# A helical minibinder against 3,4-dihydroxy-2-butanone 4-phosphate synthase

The surface this binder covers on 3,4-dihydroxy-2-butanone 4-phosphate synthase from Shewanella piezotolerans is made mostly of loops, with a few residues contributed by helices and strands. It mixes nonpolar side chains, exposed backbone and charged groups. The 94-residue minibinder lays its second and third helices across it.

Target sequence: MNQSLLAPYGNAIERVNAALTALREGKGVLVVDDEDRENEGDLIYSAETLTNEQMALLIRECSGIVCLCLTDERITQLELPPMVVDNNSQYGTAFTVSIEAKEGVTTGVSAADRVTTVKAAIADGAKPGDLARPGHVYPLRARPGGVLERRGHTEGTVDLMKLAGLKPFGVLCEVTLPDGTMARLPEIVEFGQQHNMPVLTIEDIVAYRNSQ

Starting binder sequence: PSIEEMLLEKYDEAKRNARNNYKLIMYSWDMAVLFIQHMRGEGKKLSPEFLKAYKELKDAMVDYVENGLDPEEFRERYLKLLDKLADIMLRAVR

Here is the predicted structure of the unmutated complex.
């Protein structure tokens, strides 16, 4: 079933190449992880090219917990401590304290204000003092080895941005159904068709990186 | 501190800030994120009960921020939804 749903998109390399093209054009992509992991589909945008309209779509169509995937180096640069001090679990997403831009925001919660927060965090030369803690954007620390070290959406996001030649920072949120449950691959494919977004898997990114 | 103590601290922060609707939103979502991180770190799935309650909370926030819901009506509705969600989260970790 799942292989037949992806067959129209080509093989793993072709699916990744389509995603890289979309990201370079400032468009979104949909990434599904392994069924025996989170079994979730995430809507992912480049933080570099993120627009207010894209953030509004994330807020409306996804869980509402909008995460900013950052390299380990950027997490250190911004001095973002982990939300839970002893989080060493394989399944545990590496959340830091939440953030909000100190300047250029009013409520901090609107699509525009969250985009301003994202842009402040990814700016060249961004400093810890540029951000308030807590806020309405949730940074995630990616492992330095990417999907070859950890097969998570956080690492997949950073890997895709690096492969696309973009700043290695992306925004993600889990796609949900109208009843609040998580979208699985069939619903993710439908969402992608509706929004003209490519669909790929974490396994595709692993295969791509191993082919390079 | 235990996960229960950490969740209660975030819940108390949300309640202490309830007169500022944006801070109420901020601290209540911090509580939810902490719970999600804990459950996933334990290898546990998020229950349908939690996901439904969380969506109700998100929908109230969207109604307030984007659709013009009255601030006092929002606060009344949101605090009831937060209490429900907090109960679900606390029961899951006890």
């Amino acid at each position: 079933m799942n292989q037949s749903l992806l067959a129209p998109y080509g093989n793993a390399i072709e699916r990744v190449n389509a995603a890289l093209t979309a990201l370079r054009e400032g468009k979104g992509v949909l990434v599904v992880d392994d069924e025996d992991r989170e079994n979730e589909g995430d809507l992912i945008y480049s933080a570099e090219t993120l627009t207010n309209e894209q953030m509004a779509l994330l807020i409306r169509e996804c869980s509402g917990i909008v995460c900013l995937c950052l390299t380990d180096e950027r997490i250190t640069q911004l001095e973002l401590p982990p939300m839970v001090v002893d989080n060493n679990s394989q399944y545990g997403t590496a959340f830091t304290v939440s953030i909000e831009a100190k300047e250029g925001v009013t409520t901090g919660v609107s699509a525009a204000d969250r985009v301003t927060t994202v842009k402040a965090a990814i700016a060249d030369g961004a400093k810890p003092g540029d951000l308030a803690r807590p806020g309405h954007v949730y940074p995630l620390r990616a492992r330095p080895g990417g999907v070859l070290e950890r097969r998570g959406h956080t690492e997949g996001t950073v890997d895709l941005m690096k492969l696309a030649g973009l700043k290695p920072f992306g925004v993600l949120c889990e796609v949900t159904l109208p009843d609040g449950t998580m979208a699985r691959l069939p619903e993710i494919v439908e969402f992608g068709q509706q929004h003209n977004m490519p669909v790929l898997t974490i396994e595709d990114i692993v295969a791509y990186r191993n082919s390079q | 501190p235990s996960i229960e103590e950490m969740l209660l601290e975030k819940y108390d922060e949300a309640k202490r800030n309830a007169r500022n609707n944006y801070k109420l939103i901020m601290y209540s979502w911090d509580m939810a994120v902490l719970f999600i991180q804990h459950m996933r770190g334990e290898g546990k799935k998020l229950s349908p009960e939690f996901l439904k309650a969380y969506k109700e909370l998100k929908d109230a926030m969207v109604d307030y921020v984007e659709n013009g819901l009255d601030p006092e009506e929002f606060r009344e509705r949101y605090l009831k939804l937060l209490d429900k969600l907090a109960d679900i989260m606390l029961r899951a970790v006890r």

All structures and binding outcomes here come from computed models of the complex, and none is measured. Each variant is built on the baseline, meaning the best design so far, and compared with it.

## The main contacts of helices 2 and 3

Y22R replaces a helix 2 tyrosine that rests against the target's Thr107 and Val109 and hydrogen-bonds through its backbone to His136. Under this substitution, the predicted interface becomes neither stronger nor weaker, and the baseline stays. The arginine keeps contact with Thr107 and His136, loses Val109, and adds a salt bridge to target Glu100 and a hydrogen bond to the Thr107 backbone. The polar gains may simply offset the lost packing.

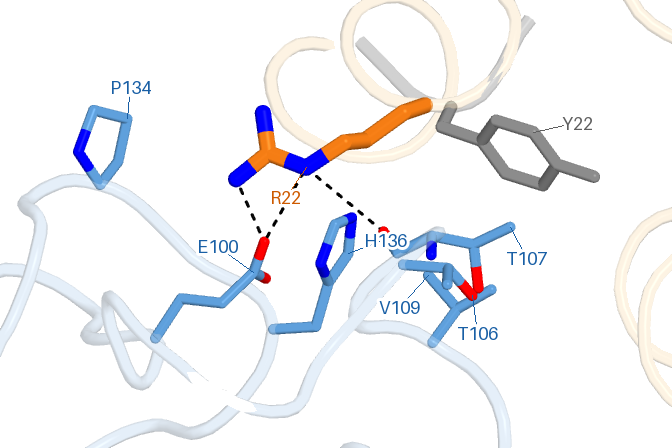
Y22R near target Glu100, Thr107, Val109 and His136, with the old side chain in gray, the new one in orange and target residues in blue. The close-ups each come from a single predicted structure, whose polar contacts are dashed; the text counts only contacts that most of the models share.

Y54R and M61Q both alter helix 3. Binder Tyr54 lies against target Ser63 and Ile65 and hydrogen-bonds to the Ser63 backbone, while Met61 only grazes target Ile59, Val109 and Arg114. Predicted binding is far worse than the baseline's. The variant cannot be placed reliably on the target. A charge beside Ile65 is a plausible cause, but the two substitutions cannot be separated.

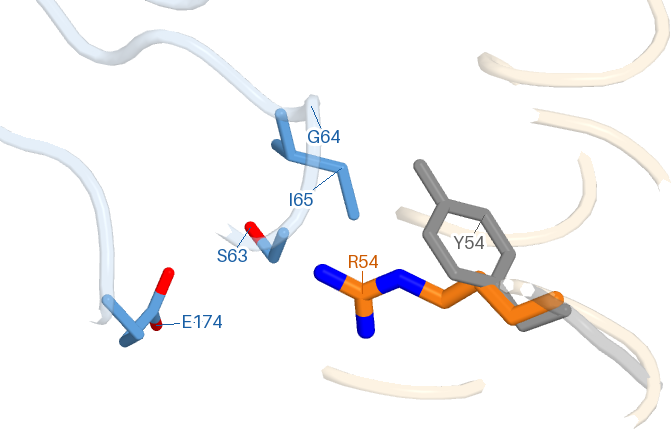
Y54R laid onto the earlier design's pose, beside target Ser63, Gly64, Ile65 and Glu174.

M26R and L34Y change two nonpolar residues of helix 2: Met26 covers the target's Pro134, Gly135 and His136, and Leu34 meets target Met83. With both in place, modelled binding falls steeply, and no dependable arrangement of the complex emerges. Either the new charge or the larger ring could disrupt the packing.

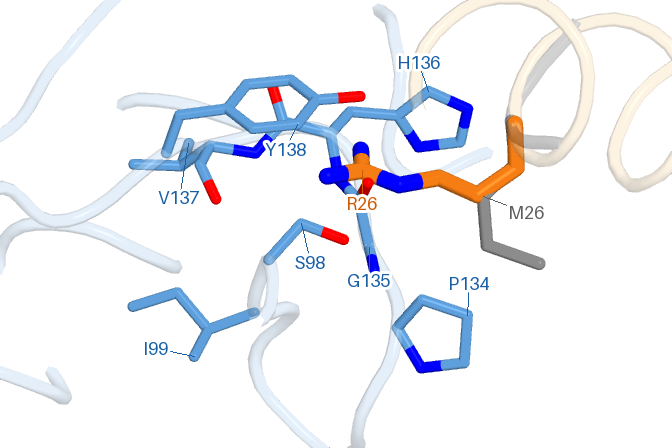
M26R laid onto the earlier design's pose, near target Pro134, Gly135, His136 and Tyr138.

The next variant combines D30Y with K52R. Binder Asp30, on helix 2, hydrogen-bonds to target Ser98 and Tyr138, whereas Lys52, on helix 3, has no lasting contact. Against the baseline, this variant wins on predicted affinity, and both substitutions are carried forward. Tyr30 lies across target Met83, Ser98 and Pro134 and retains the backbone hydrogen bond to Tyr138, while Arg52 just brushes target Asp179. The contacts suggest that a ring suits this partly nonpolar patch better than a carboxylate does, although neither substitution is tested alone.

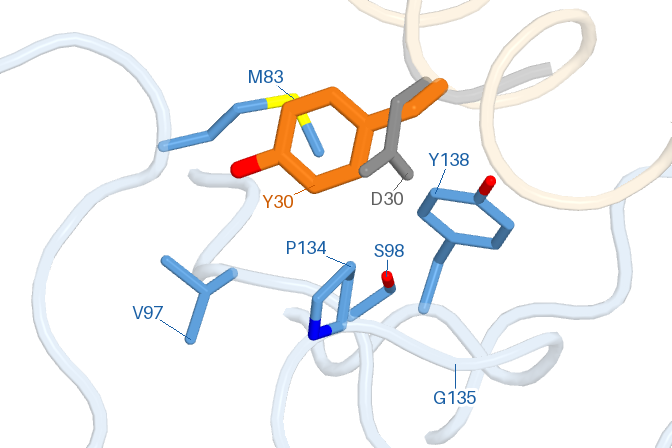
D30Y among target Met83, Ser98, Pro134 and Tyr138.

One turn along helix 2, V33R replaces a valine nestled among the target's Ile65, Met83, Phe95 and Tyr138. The substitution is predicted to weaken binding severely, and the model gives no trustworthy placement of the binder. This hydrophobic cluster probably has neither room for arginine nor a partner for its charge.

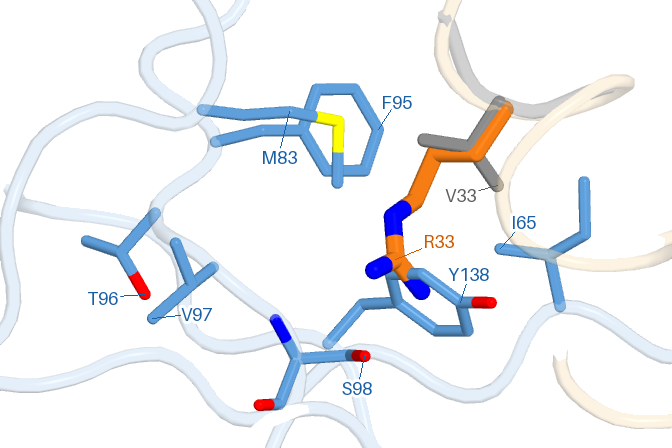
V33R laid onto the earlier design's pose, among target Ile65, Met83, Phe95 and Tyr138.

I25R and E66Y touch one helix each. Binder Ile25 leans on target Val109, and Glu66 makes glancing contact with target Ile59. Under this pair, the computed interface becomes much weaker, and the complex is too uncertain for new contacts to be read. Putting a charge against Val109 may be costly, but the tyrosine could also contribute.

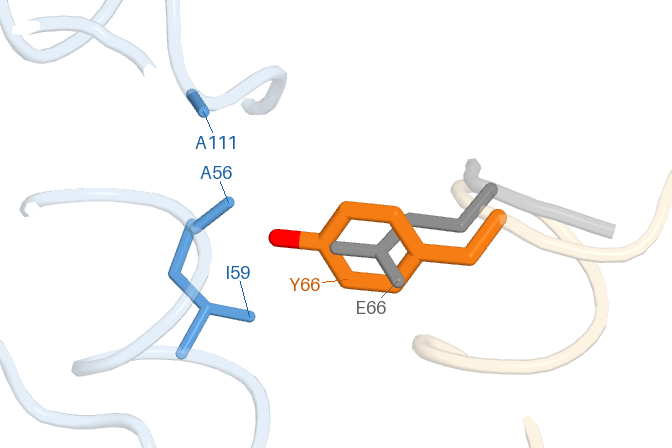
E66Y laid onto the earlier design's pose, near target Ala56, Ile59 and Ala111.

## The rim of the interface

R19G lies in a binder loop and P48N in helix 3, and neither original residue is in steady contact with the target. Predicted binding after these substitutions is better than the baseline's, so both are kept. Gly19 still makes no lasting contact, Asn48 only skims target Thr181, and binder Tyr27 settles against target Pro134. These small changes do not really explain the gain. Altered backbone freedom at either site is one possibility.

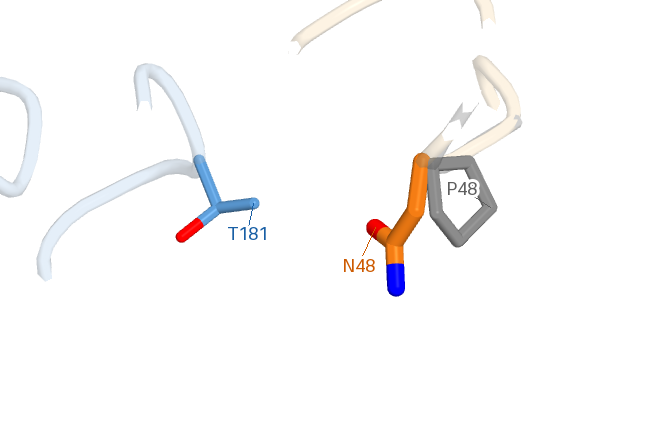
P48N beside target Thr181.

## The target's Pro134 loop

M26I and W29F keep two helix 2 positions hydrophobic while changing their shapes. Met26 sits on the target loop from Pro134 to His136, and Trp29 on target Gly64 and Ile65. With the pair in place, predicted binding stays about level, and the baseline is unchanged. Ile26 covers the same loop, Phe29 only lightly meets target Gly64, Ile65 and Tyr138, and binder Lys55 loses its packing against target Asp179. Both positions appear to allow some variation in nonpolar shape.

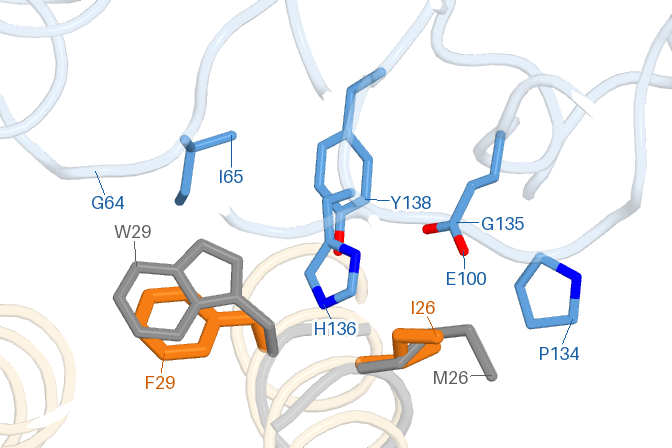
M26I and W29F with target Gly64, Ile65, Pro134, Gly135, His136 and Tyr138.

M26R now comes alone, replacing the methionine over that same loop. Against the baseline, it loses heavily on predicted affinity, with no reliable bound position. Arginine here is therefore damaging even without L34Y. Given the tolerance of isoleucine, the loop seems to prefer a nonpolar neighbor.

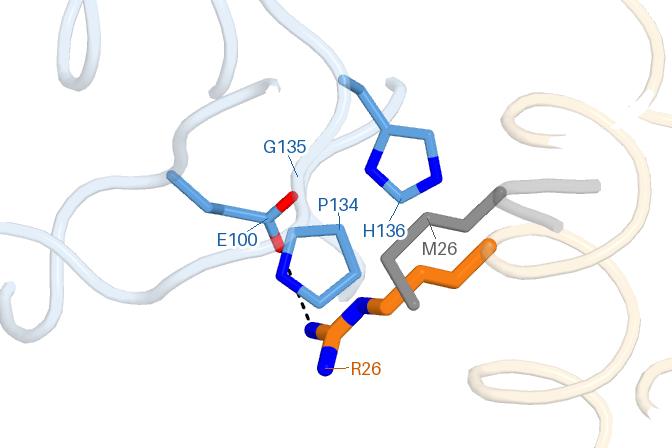
M26R near target Glu100, Pro134, Gly135 and His136.

## The acidic patch

R40E reverses the charge of binder Arg40, which reaches from helix 2 to form salt bridges with the target's Glu40 and Glu174. The substitution is predicted to weaken binding greatly. The bridges vanish, and the new glutamate hydrogen-bonds to target Thr93 instead. Lost attraction, probably compounded by repulsion between carboxylates, would account for this.

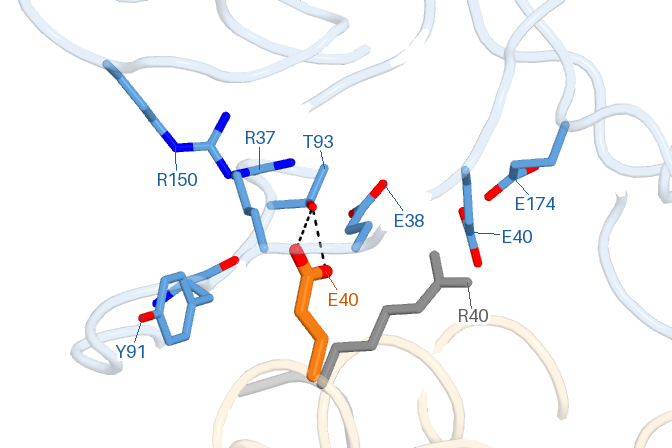
Binder substitution R40E near the target's Glu38, Glu40, Thr93 and Glu174.

R40Y puts a neutral ring in place of the same salt-bridging arginine. Under it, the modelled interface becomes far weaker. The tyrosine finds target Phe95, but that packing apparently cannot make up for the ion pairs. Removing the positive charge seems costly even when no negative one is added.

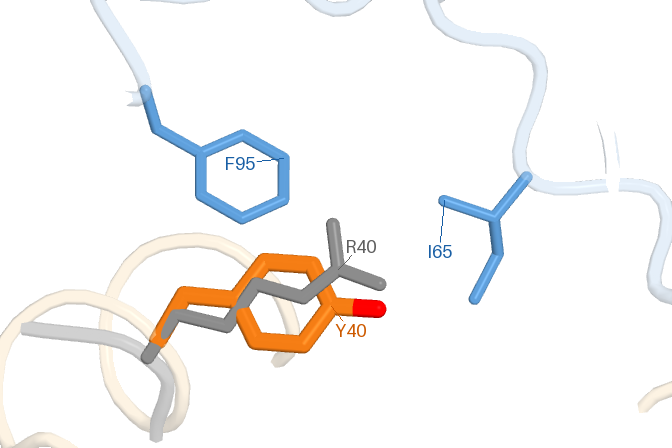
R40Y near target Ile65 and Phe95, with the old binder laid onto the new pose.

## Around target Val109 and Phe95

M26Q and V65E make two nonpolar binder positions polar: Met26, over the target's Pro134 loop, and Val65, on helix 3 against target Val109. Predicted binding is far worse than the baseline's, and the binder shifts on the target. Gln26 now just reaches target Thr106 and Thr107, and Glu65 grazes target Ser110. Binder Trp29 leaves target Gly64 for Val109 and His136, and binder Ile36 picks up target Ile65. The binder's Tyr22 and Tyr27 lose target Val109 and Pro134, respectively. Either substitution may remove a nonpolar contact that holds the helices in register.

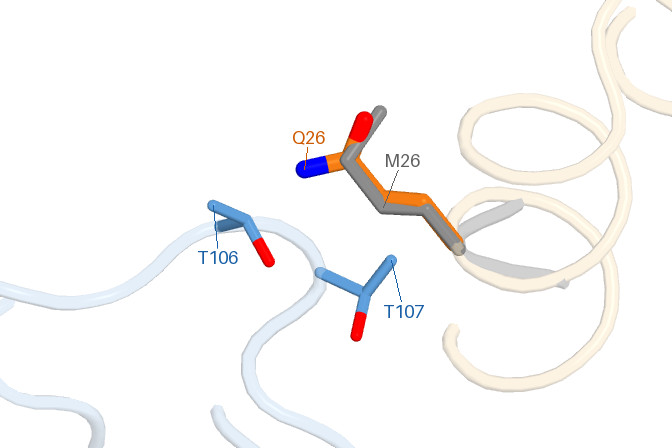
M26Q near target Thr106 and Thr107, with the old binder laid onto the new pose.

M26Q is next paired with V33L, changing both the methionine on the Pro134 loop and the valine among target Ile65, Met83, Phe95 and Tyr138. With these in place, computed binding falls sharply. Yet Gln26 still touches Pro134 and His136, adding a hydrogen bond to the Pro134 backbone, and Leu33 keeps the valine's neighbors. Elsewhere, binder Tyr27 loses target Pro134 and Tyr30 loses target Val97 and Ser98, while Lys55 gains packing against target Pro178. The larger leucine may lift the helix, or the amide may be costly to bury. This pair cannot distinguish the two.

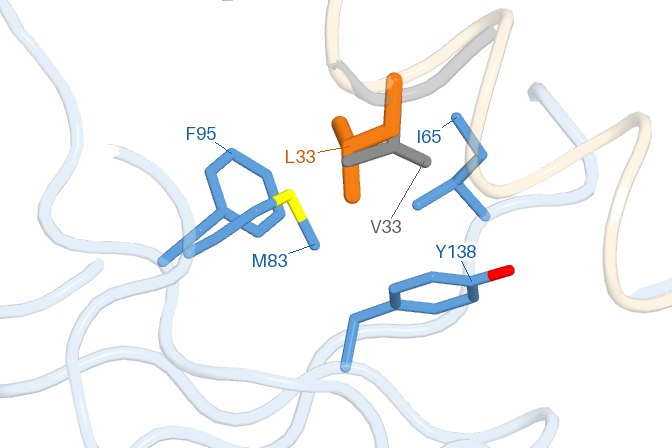
V33L among target Ile65, Met83, Phe95 and Tyr138.

V65L enlarges the binder valine that rests on target Val109. Against the baseline, the variant roughly ties on predicted affinity and is not kept. Leucine holds the same contact, although binder Tyr27 and Lys55 lose their packing against target Pro134 and Asp179, respectively. There seems to be room for the extra carbon but no reward for it.

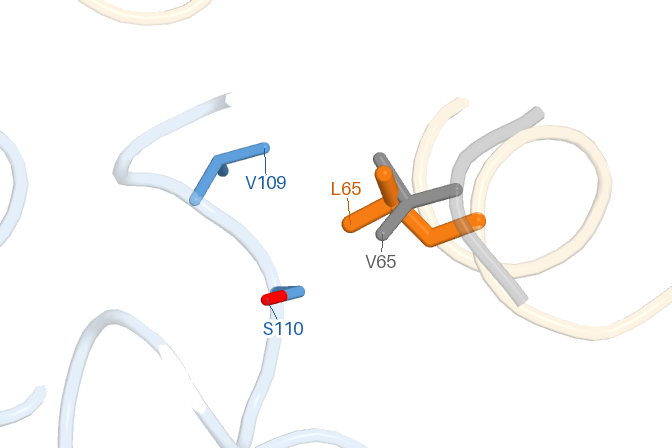
V65L beside target Val109 and Ser110.

## The two ends of helix 2

Y22Q and R40K replace the tyrosine lying on target Thr107 and Val109 and the arginine paired with target Glu40 and Glu174. Together they are predicted to leave binding essentially unchanged, and the baseline stays. Gln22 keeps Thr107 and hydrogen-bonds through its backbone to target His136, while Lys40 forms salt bridges with target Glu38 and Glu40. Binder Tyr30 loses target Val97, and Lys55 loses target Asp179. Set beside the glutamate and tyrosine variants, this suggests that positive charge at position 40 matters more than arginine's particular shape.

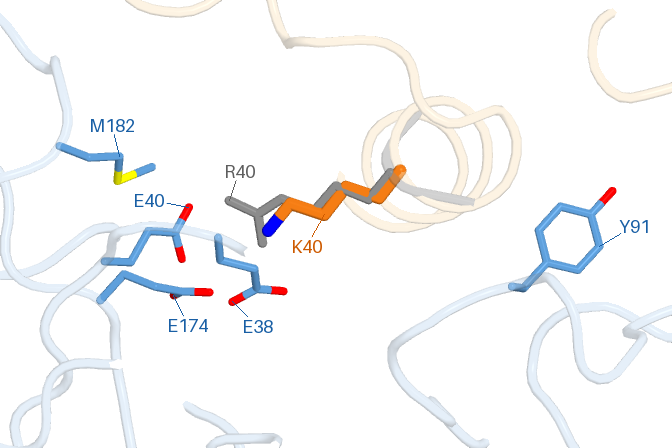
Binder substitution R40K near the target's Glu38, Glu40 and Glu174.

## Helix 3 against target Ile65

Y54F removes the hydroxyl from binder Tyr54, which in the baseline hydrogen-bonds to the backbone of target Ser63 and rests on Ile65. Under this substitution, the predicted interface becomes stronger, and the variant becomes the baseline. Phe54 gives up the hydrogen bond but stays on Ile65, while binder Asn48 and Leu51 gain packing against target Thr181 and Met182, respectively. The hydrogen bond may not have repaid the cost of burying a hydroxyl, and without it helix 3 may seat more closely.

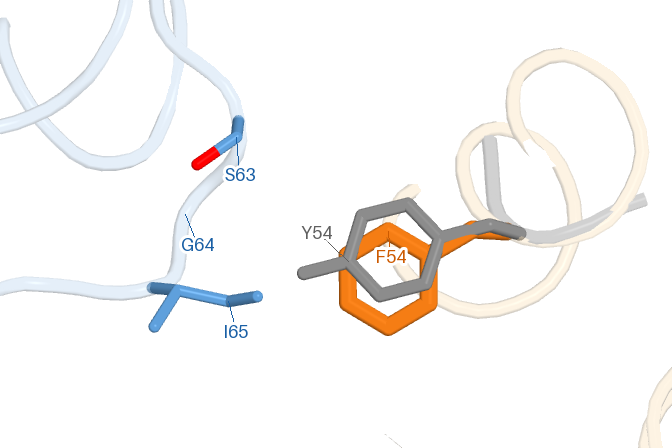
Y54F beside target Ser63, Gly64 and Ile65.

## The whole interface

The best design of the series carries R19G, D30Y, P48N, K52R and Y54F. It is predicted to bind far better than the start, and its interface is modelled with confidence.

Final binder sequence: PSIEEMLLEKYDEAKRNAGNNYKLIMYSWYMAVLFIQHMRGEGKKLSNEFLRAFKELKDAMVDYVENGLDPEEFRERYLKLLDKLADIMLRAVR

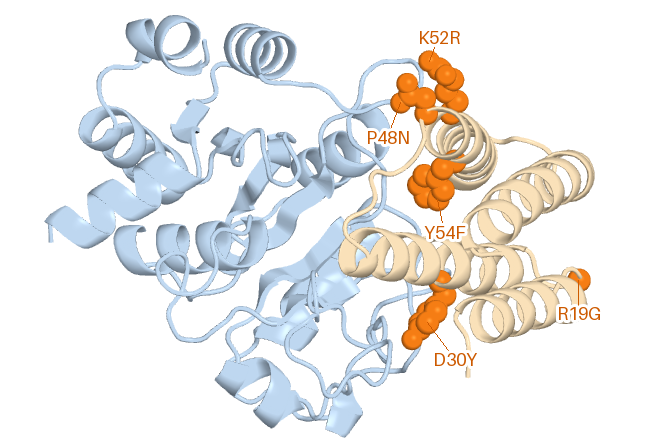
The final complex, with the target in pale blue, the binder in pale orange and the side chains that differ from the start as orange spheres.

The predictions favor a largely nonpolar face on helix 2. That means methionine or perhaps isoleucine at binder position 26 over the target's Pro134 loop, an aromatic ring at 29, and a compact valine at 33 in the hydrophobic cluster. Tyrosine at 30 looks useful, though it arrives together with Arg52. Position 40 calls for arginine or lysine facing the target's glutamates, whereas position 22 accepts polar alternatives.

On helix 3, the models favor phenylalanine at 54 against target Ile65, and valine or leucine at 65 against target Val109. In the final model, binder Lys55 and Lys58 hydrogen-bond to target backbone, and Arg52 and Glu66 pair with target Asp179 and Arg60, respectively, although no variant isolates these contributions.

The clearest things to avoid are arginine at 26 or 33 and loss of the positive charge at 40. Glutamine at 26, leucine at 33 and charges at 25, 54 or 65 also deserve caution, though their poor predictions come only from paired substitutions.